The starting design was a 63-residue minibinder that set two helices and the edge of a small sheet against its target, a calcineurin-like phosphoesterase domain-containing protein.

Target sequence: MGAVSPGAQNKEIVMRLRVLSDLHLEHFDEGRELPEVASDAVILAGDIHREAEGLAWAAARFADQPIIYVPGNHEFYGTSMPVLRDTLAQEAERLGIHLLDNRSLTLNGVRFHGTTLWTDFDLYAGEPDNDPALTDQKARWLMPDFSIIEQPAGEAFSPLESQRLHAKALAWLEAELAEPFDGPRVVVSHHAPLAECIPPRYRGDALSPAFASHLPALMGRADCGSTAMSTSRWTWRSPAPVSSPTPGATPESSNPRCSCRTSPSSSERRPHGW

Starting binder sequence: MKELIRQKLKEYLQKYNPKATVSVKLSPDKDNVLDVDMDGEEFEIDIDEVLFILYLEFQMGLN

This is the structural model for those sequences.
């Protein structure tokens, strides 16, 4: 029984998706206990483990299900992006995992578009309190992305390079969404594609552009999306291209036609079990 | 409490910038603001921002 409903009465496709992200298994000596959740596919939206370790873990944990894996920024910590991308591709193929690094997959009539996405650092462009120089400075010093990742090889990753990667990812995603497809589309990103994904408490914060971009044009071009970045996991479903996103801000409350399962590891007495 | 937050921010910054000279001080003029100096680059950060950053580091396993 699927967790994703395509919404069209004549071509209903029902697929239950278990979405997990930000598990950071490198920080848990005994691993993490996850409740049993019935699903037809597992989506890992990044920050599962360091490097390729999350692939092996996922293959063992979800052995009898399709697994979709999108790398997050944390997978690249302590590595060179080009080198790790090759390793991820090899391991995913060996383990039978669908690695979506600016790539699409059609599974059981549903098309998935997966991208880390990164950010354009333009979240607050045009707003009176926007301070891009301060955002750049804070990102460079406060975010490990820009001190322990190499991209390109031999060079520290930078907010400017994040913008370049984002531009490539967005151009690819827009091209994919423009291709006709008779069925539901799910966009999986690690970094958030909407300002609404930033918790209200931190909206306007100078560092928030490092975690999210505001790309409302995507809302009408995909049936469902999932993202892991920021302080909350965000799931959304867009209606046909002519309508705006559902009010209410949170993906789980704003999209009755798309149902995604979150990791309830937060229900195991976590400080931010929301 | 502010001194603990200052110390945790300094430890965090040094962990991810091991070659940097890191200074974190309570602002003398602004309540709930820390003055940060990283290799001579200065910026202010309020305690809510620090808690956000540390919260994100801690929340690595929420989803």

The structures and binding effects described here are a model's plausible estimates, and none was measured.

The binder gathered Asn17, Ala20, Met38, Glu41 and Phe43 around the target's Trp141, while the backbone of its third strand hydrogen-bonded to target Gln137 and Lys138. Its first helix lay against target Leu142, Pro144 and Ile148, and its second reached past target Tyr202 and Thr231 to His27 and His74. Each trial began from the incumbent, the best design so far.

Trial 1, Tyr16Phe+Phe43Tyr+Leu62Gln, was predicted to be very harmful. In the first helix, Tyr16 had rested on target Pro144 and Ile148; in the third strand, Phe43 had sat among target Gln137, Lys138, Trp141 and Leu142; Leu62, in the tail, had no regular partner. Burying a hydroxyl at position 43 may be costly, but the variant could not be placed reliably enough to tell.

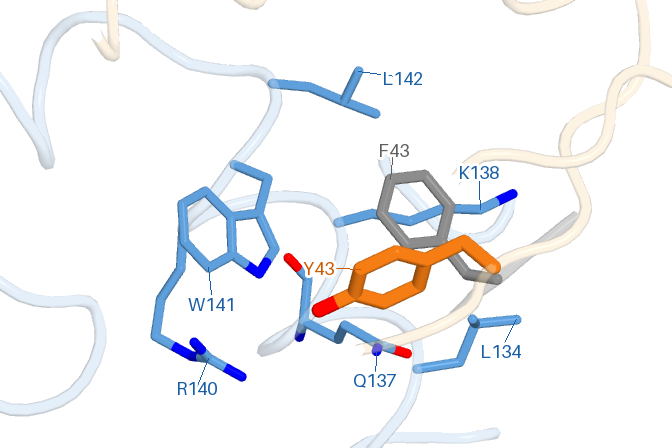
Phe43Tyr, overlaid on the earlier pose near target Lys138, Trp141 and Leu142, with the old side chain gray, the new one orange and target residues blue. Only one of the repeated predictions is pictured each time, with dashes for its possible hydrogen bonds; the description keeps to bonds found in a majority of the models.

In trial 2, Glu44Asp+Glu49His+Phe52Ile came out far behind in the prediction. Target Lys138 lost both its hydrogen bond to the strand backbone at position 44 and its salt bridge to loop residue 49, whose histidine bonded to target Asp205 instead. In the second helix, Ile52 kept target Tyr202 but lost Thr231. The binder shifted, plausibly in part because its hold on the lysine had loosened.

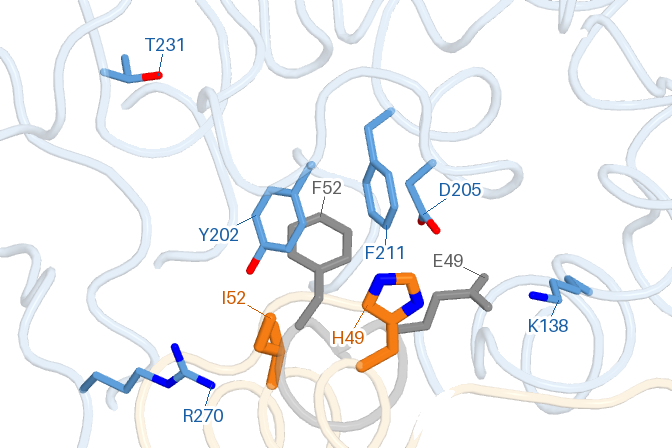
Phe52Ile and Glu49His with target Lys138, Tyr202, Asp205 and Thr231.

Ile53Tyr, alone in trial 3, was predicted to destabilize the complex. This second-helix position kept target Leu142 and added Leu207, but the binder moved, parting its Phe43 from Leu142 and breaking the bond between its Glu44 backbone and target Lys138. The larger ring seems to have found room at the strand's expense.

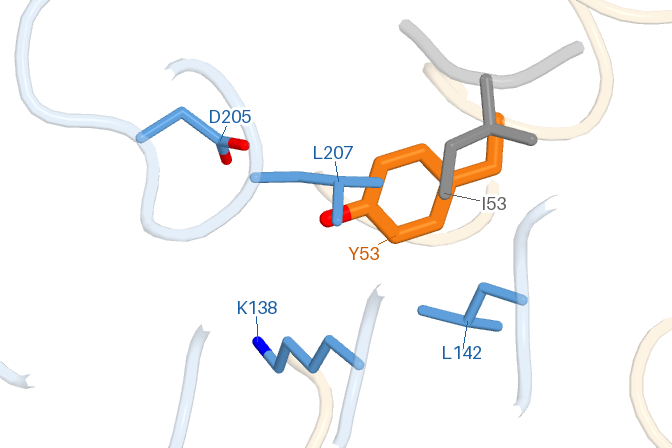
Ile53Tyr with target Lys138, Leu142 and Leu207.

The variant in trial 4, Leu56Lys+Leu62Phe, was predicted to bind much worse. Second-helix Leu56 had leaned on target Thr231; the lysine met target Phe211 and the Ala228 backbone, while Phe62 only grazed target Trp274. The shifted binder gained bonds to target His24 and His74, but lost Met60's histidine contacts and the bond from Asn17 to the target's Trp141 backbone. Partly burying a charge may have cost more than the new bonds repaid.

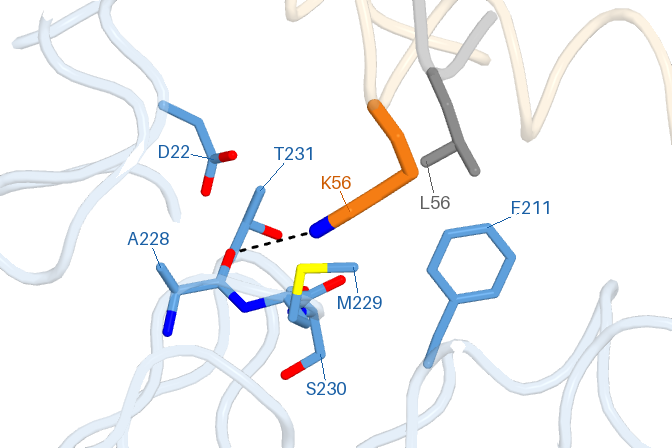
Leu56Lys with target Phe211, Ala228 and Thr231.

Trial 5 brought Asn17His+Phe58Tyr, which came out ahead in the prediction and became the incumbent. In the loop after the first helix, His17 preserved the asparagine's packing against target Trp141 and its bond to that residue's backbone. Neither ring at second-helix position 58 had a consistent partner. An imidazole may suit the indole better than an amide does, but the pose also shifted, and the contacts do not explain the gain.

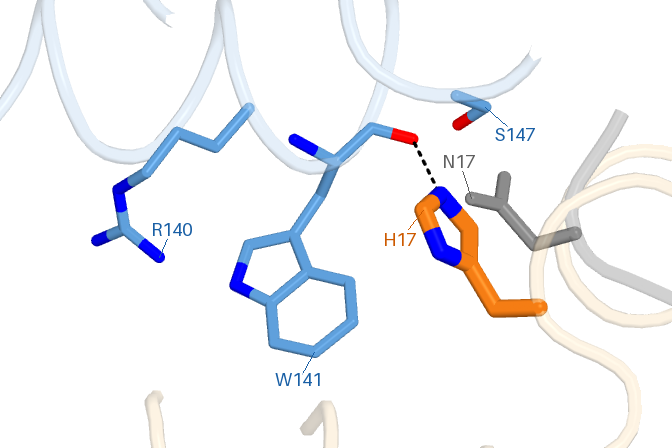
Asn17His with target Arg140, Trp141 and Ser147.

Tyr16Trp+Glu41Phe+Phe52Val, in trial 6, was predicted to destabilize the complex severely. Third-strand Glu41 had formed a salt bridge with target Arg140 and hydrogen bonds with Gln137 and Trp141, none of which a phenyl ring can supply. Valine also offered less surface than Phe52 had laid against target Tyr202 and Phe211, and position 16 grew bulkier. No dependable pose emerged to separate these effects.

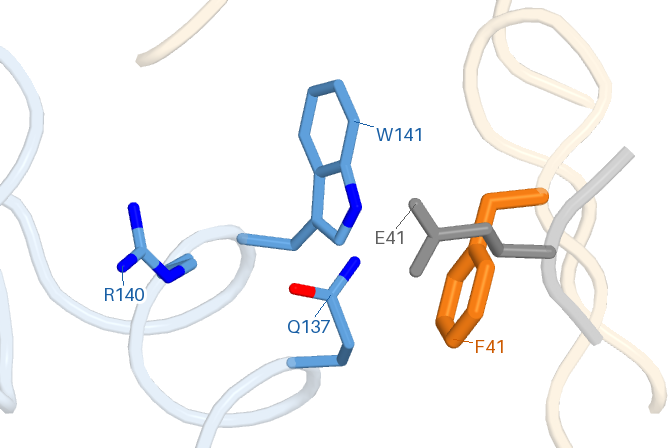
Glu41Phe with target Gln137, Arg140 and Trp141.

In trial 7, Tyr12Val+Phe52Thr+Met60Tyr was predicted to be harmful. First-helix Tyr12 had touched target Leu142 and bonded to its backbone, whereas valine did neither. Thr52 gave up the aromatic contacts and merely brushed target Arg201. Near the second helix's end, Tyr60 kept target His24 and exchanged Tyr77 for His27, apparently too little to offset the lost rings.

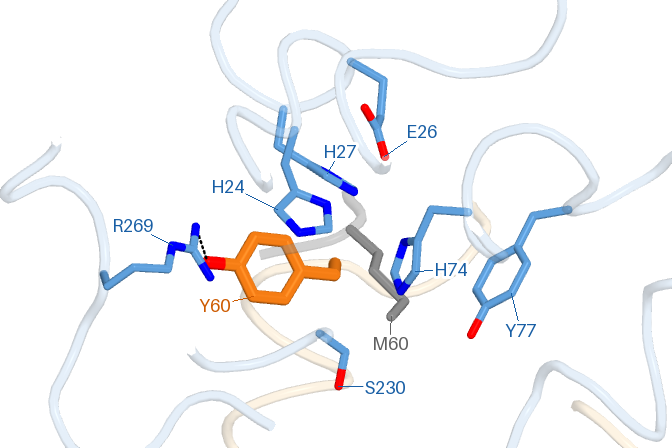
Met60Tyr with target His24, His27 and Tyr77.

Trial 8, His17Ser+Leu56Lys, fell far behind in the prediction. Ser17 still touched target Trp141 but no longer bonded to its backbone, and Lys56 left target Phe211 and Thr231 for Trp274. Both lysine variants had now lost that hydrogen bond from position 17, so the charge could not be blamed alone.

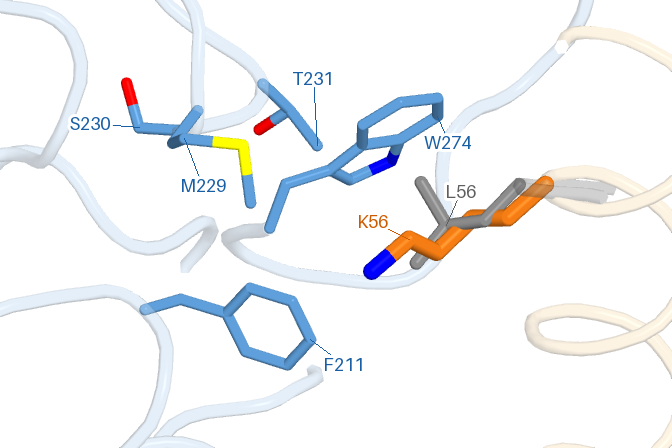
Leu56Lys with target Phe211, Thr231 and Trp274.

With Asp39Pro+Tyr58Phe+Leu62Glu, trial 9 was predicted to bind far worse. Loop residue 39 lost a marginal contact with target Trp141, and Phe58 found target Trp274. In this incumbent, Leu62 had settled against target Tyr77 and Pro144; glutamate abandoned them and only skimmed His27. A carboxylate is probably a poor match for that largely nonpolar patch.

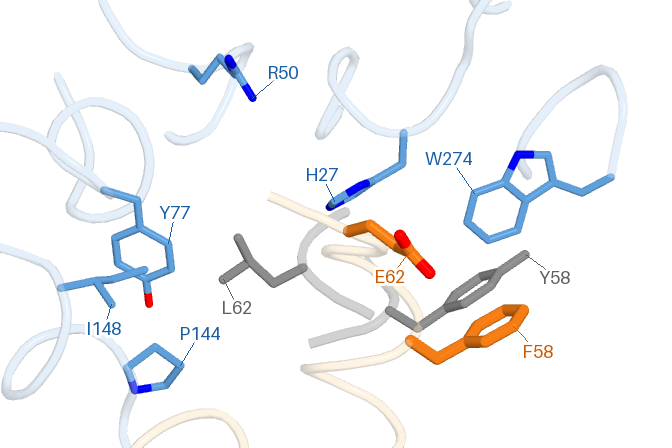
Leu62Glu and Tyr58Phe with target His27, Tyr77, Pro144 and Trp274.

Phe43Asn+Asp48Ser came out behind in the prediction for trial 10. Asn43 hydrogen-bonded to target Gln137 and stayed beside Trp141, but lost the ring's contacts with Lys138 and Leu142. Other binder residues closed around the tryptophan, although Glu41 lost its bond to it. Since loop position 48 was disengaged before and after, removing the phenyl ring is the likelier cause.

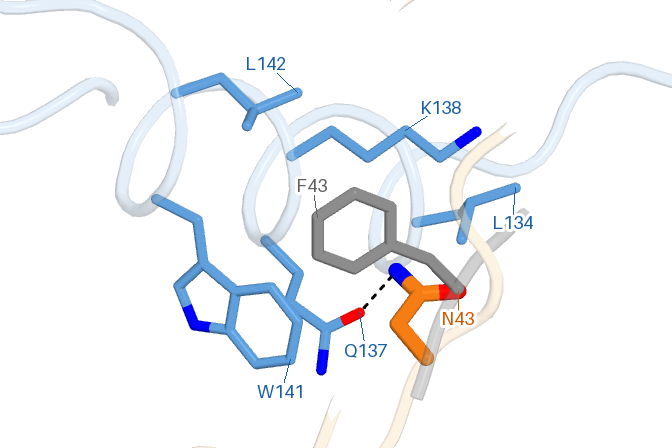
Phe43Asn with target Gln137, Lys138, Trp141 and Leu142.

Trial 11, Met38Ala+Gln59Met+Met60Gln, was predicted to stabilize the complex, and all three replacements were carried forward. Second-strand Ala38 still touched target Trp141, now joined by the binder's Leu13, Ala20 and Asp39 as the pose adjusted. In the second helix, position 59 turned a glancing contact with target His24 into a backbone hydrogen bond. Gln60 retained methionine's contacts with target His24 and Tyr77, adding hydrogen bonds to Tyr77 and, through its backbone, His74. Either the closer fit or the added polar bonds could account for the gain.

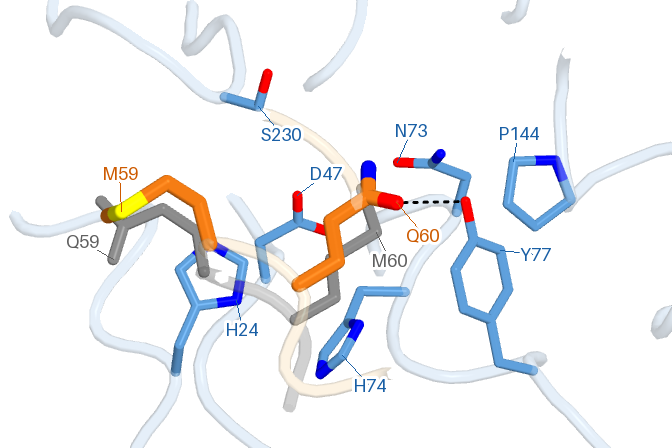
Met60Gln and Gln59Met with target His24, His74 and Tyr77.

In trial 12, Tyr16Met+Asp39Phe was predicted to be strongly harmful. Tyr16 had covered target Pro144, Ser147 and Ile148, which methionine scarcely reached. Phe39, despite its size, made less contact with target Trp141 than aspartate had. Aromatic rings often sit well on proline, and a flexible chain may be a poor substitute.

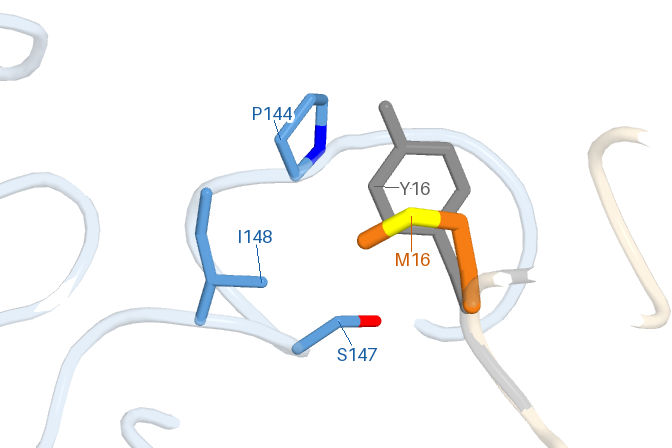
Tyr16Met with target Pro144, Ser147 and Ile148.

His17Leu+Ala20Ile+Glu41Leu, in trial 13, was predicted to bind much worse. All three original residues had bordered target Trp141, and the variant had no trustworthy placement. The replacements removed the polar groups of His17 and Glu41 and enlarged loop residue 20, suggesting that hydrophobic bulk alone does not satisfy this site.

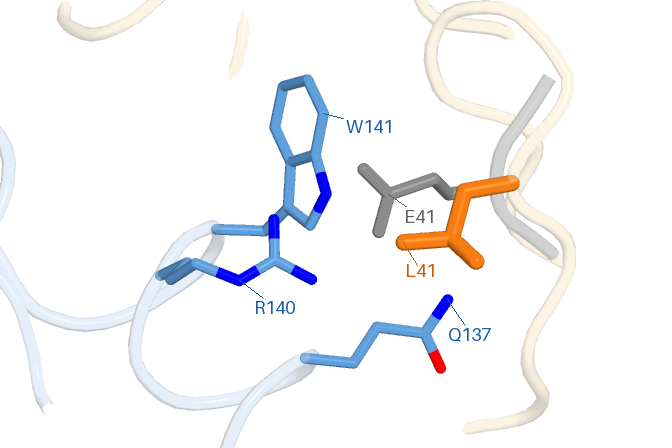
Glu41Leu, overlaid on the earlier pose, with target Gln137, Arg140 and Trp141.

Trial 14 combined Leu13Ala+Leu62Ile and came out far behind in the prediction. Shortening first-helix Leu13 left only a faint contact with target Trp141, and Ile62 lost the leucine's hold on target Tyr77, Pro144 and Ile148. The binder shifted, and its Glu41 no longer bonded to the tryptophan. Both replacements stayed nonpolar, which points to reach and shape.

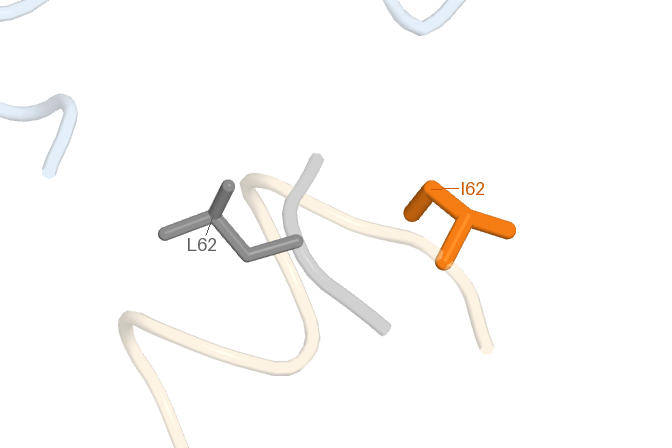
Leu62Ile, with the old binder overlaid on the new pose and no target residue near enough to draw.

Leu54Glu, in trial 15, was predicted to be helpful and gave the new incumbent. The second-helix leucine had made no lasting contact, whereas glutamate formed a salt bridge with target Arg201 and a backbone hydrogen bond to Tyr202. The binder adopted a different pose, with Tyr55 and Tyr58 against target Tyr202 and Met59 against target Leu142 and Leu207. The gain belongs to this replacement, though it may reflect the rearrangement as much as the charge pair.

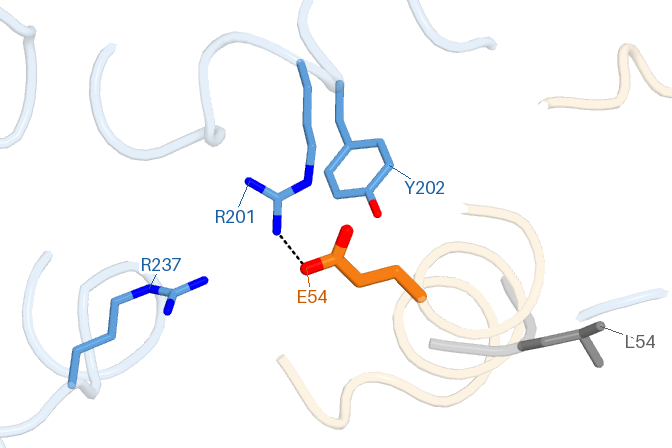
Leu54Glu with target Arg201 and Tyr202, the old binder overlaid on the new pose.

Trial 16, the reversion Ala38Met, was predicted to be harmless but offered no advantage, so alanine stayed. Either side chain touched target Trp141, although with methionine the binder's Leu13 lost its contact there. This hints that trial 11 owed more to positions 59 and 60, with the caveat that the pose had since changed.

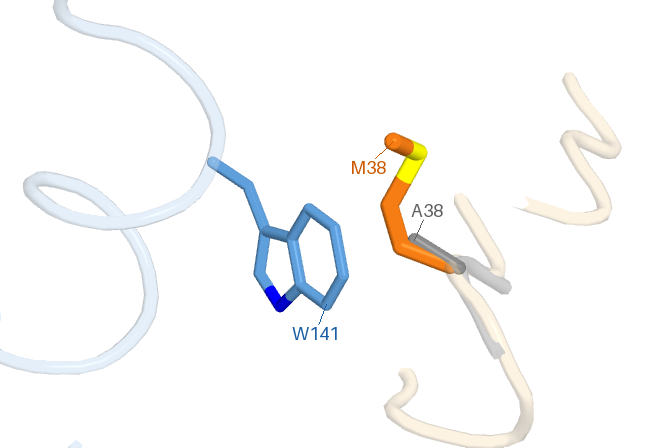
Ala38Met with target Trp141.

In trial 17, His17Gln+Glu42Ser+Gln60Trp was predicted to destabilize the complex greatly. Gln17 bonded to the target backbone at Arg140 instead of Trp141, while Ser42 preserved the strand's backbone bond to target Gln137. Trp60 lost the glutamine's contacts with target His74, Pro144 and Trp274, and the binder's Tyr55 came away from target Tyr202 and Asp205. The bulky indole may have unseated the second helix.

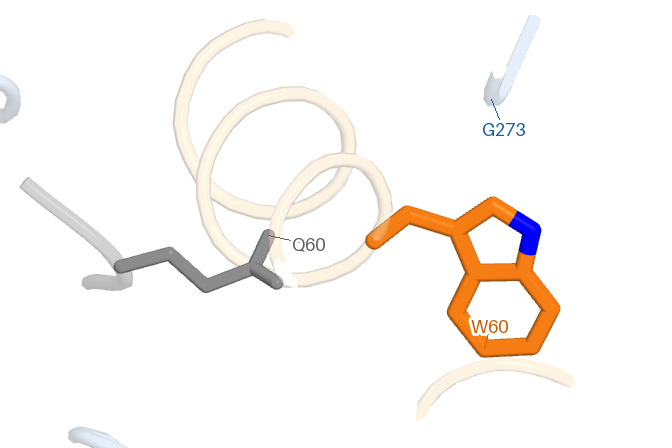
Gln60Trp with target Gly273, the old binder overlaid on the new pose.

Glu44Trp+Ile45Trp, in trial 18, was predicted to bind far worse. Yet these third-strand positions kept their partners, 44 bonding through its backbone to target Lys138 and 45 lying against target Leu142. The contacts leave the result unexplained, though two large rings might strain the binder's own fold.

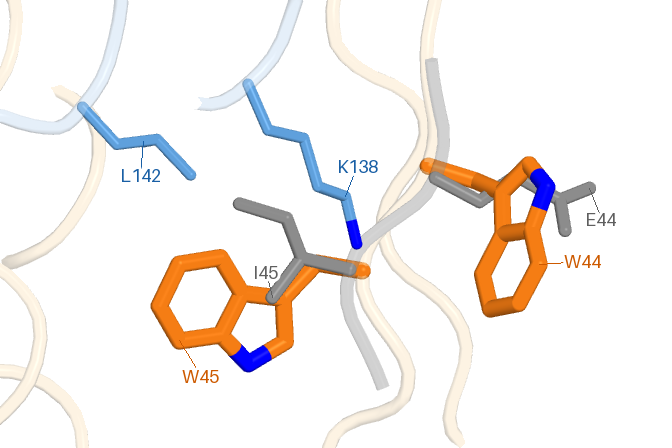
Ile45Trp and Glu44Trp with target Lys138 and Leu142.

The best design overall came from trial 15. It carried Asn17His+Met38Ala+Leu54Glu+Phe58Tyr+Gln59Met+Met60Gln and was predicted to bind far better than the start, with a confidently modelled interface.

Final binder sequence: MKELIRQKLKEYLQKYHPKATVSVKLSPDKDNVLDVDADGEEFEIDIDEVLFIEYLEYMQGLN

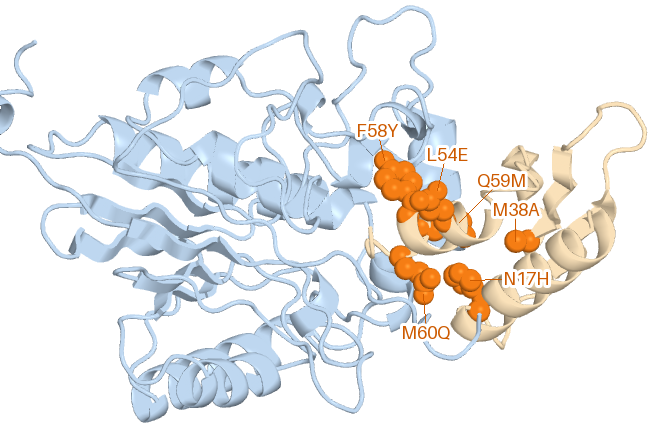
The whole final complex, with the target pale blue, the binder pale orange and side chains that differ from the start as orange spheres.

The predictions favor a binder that surrounds target Trp141 and Leu142 with both packing and hydrogen bonds. On the binder, that meant tyrosine at 12 and histidine at 17 to reach the target backbone, glutamate at 41 to pair with target Arg140, and nonpolar side chains at 13, 20, 43 and 45. An aromatic ring at 16 covered target Pro144, the strand backbone at 42 and 44 held target Gln137 and Lys138, and position 38 accepted alanine or methionine.

Along the second helix, the best-supported preference is glutamate at 54, facing target Arg201. The favored pose also used tyrosines at 55 and 58 to flank target Tyr202 and bond to Asp205 and Ser208, methionine at 59 for nonpolar packing, and Gln60 and Leu62 beside target His74. The predictions argue against tyrosine at 53. Less certainly, since these replacements came in groups, they also disfavor lysine at 56, tryptophan at 44, 45 or 60, replacing Tyr16 or Leu62, and trading the polar groups around target Trp141 for hydrophobic bulk.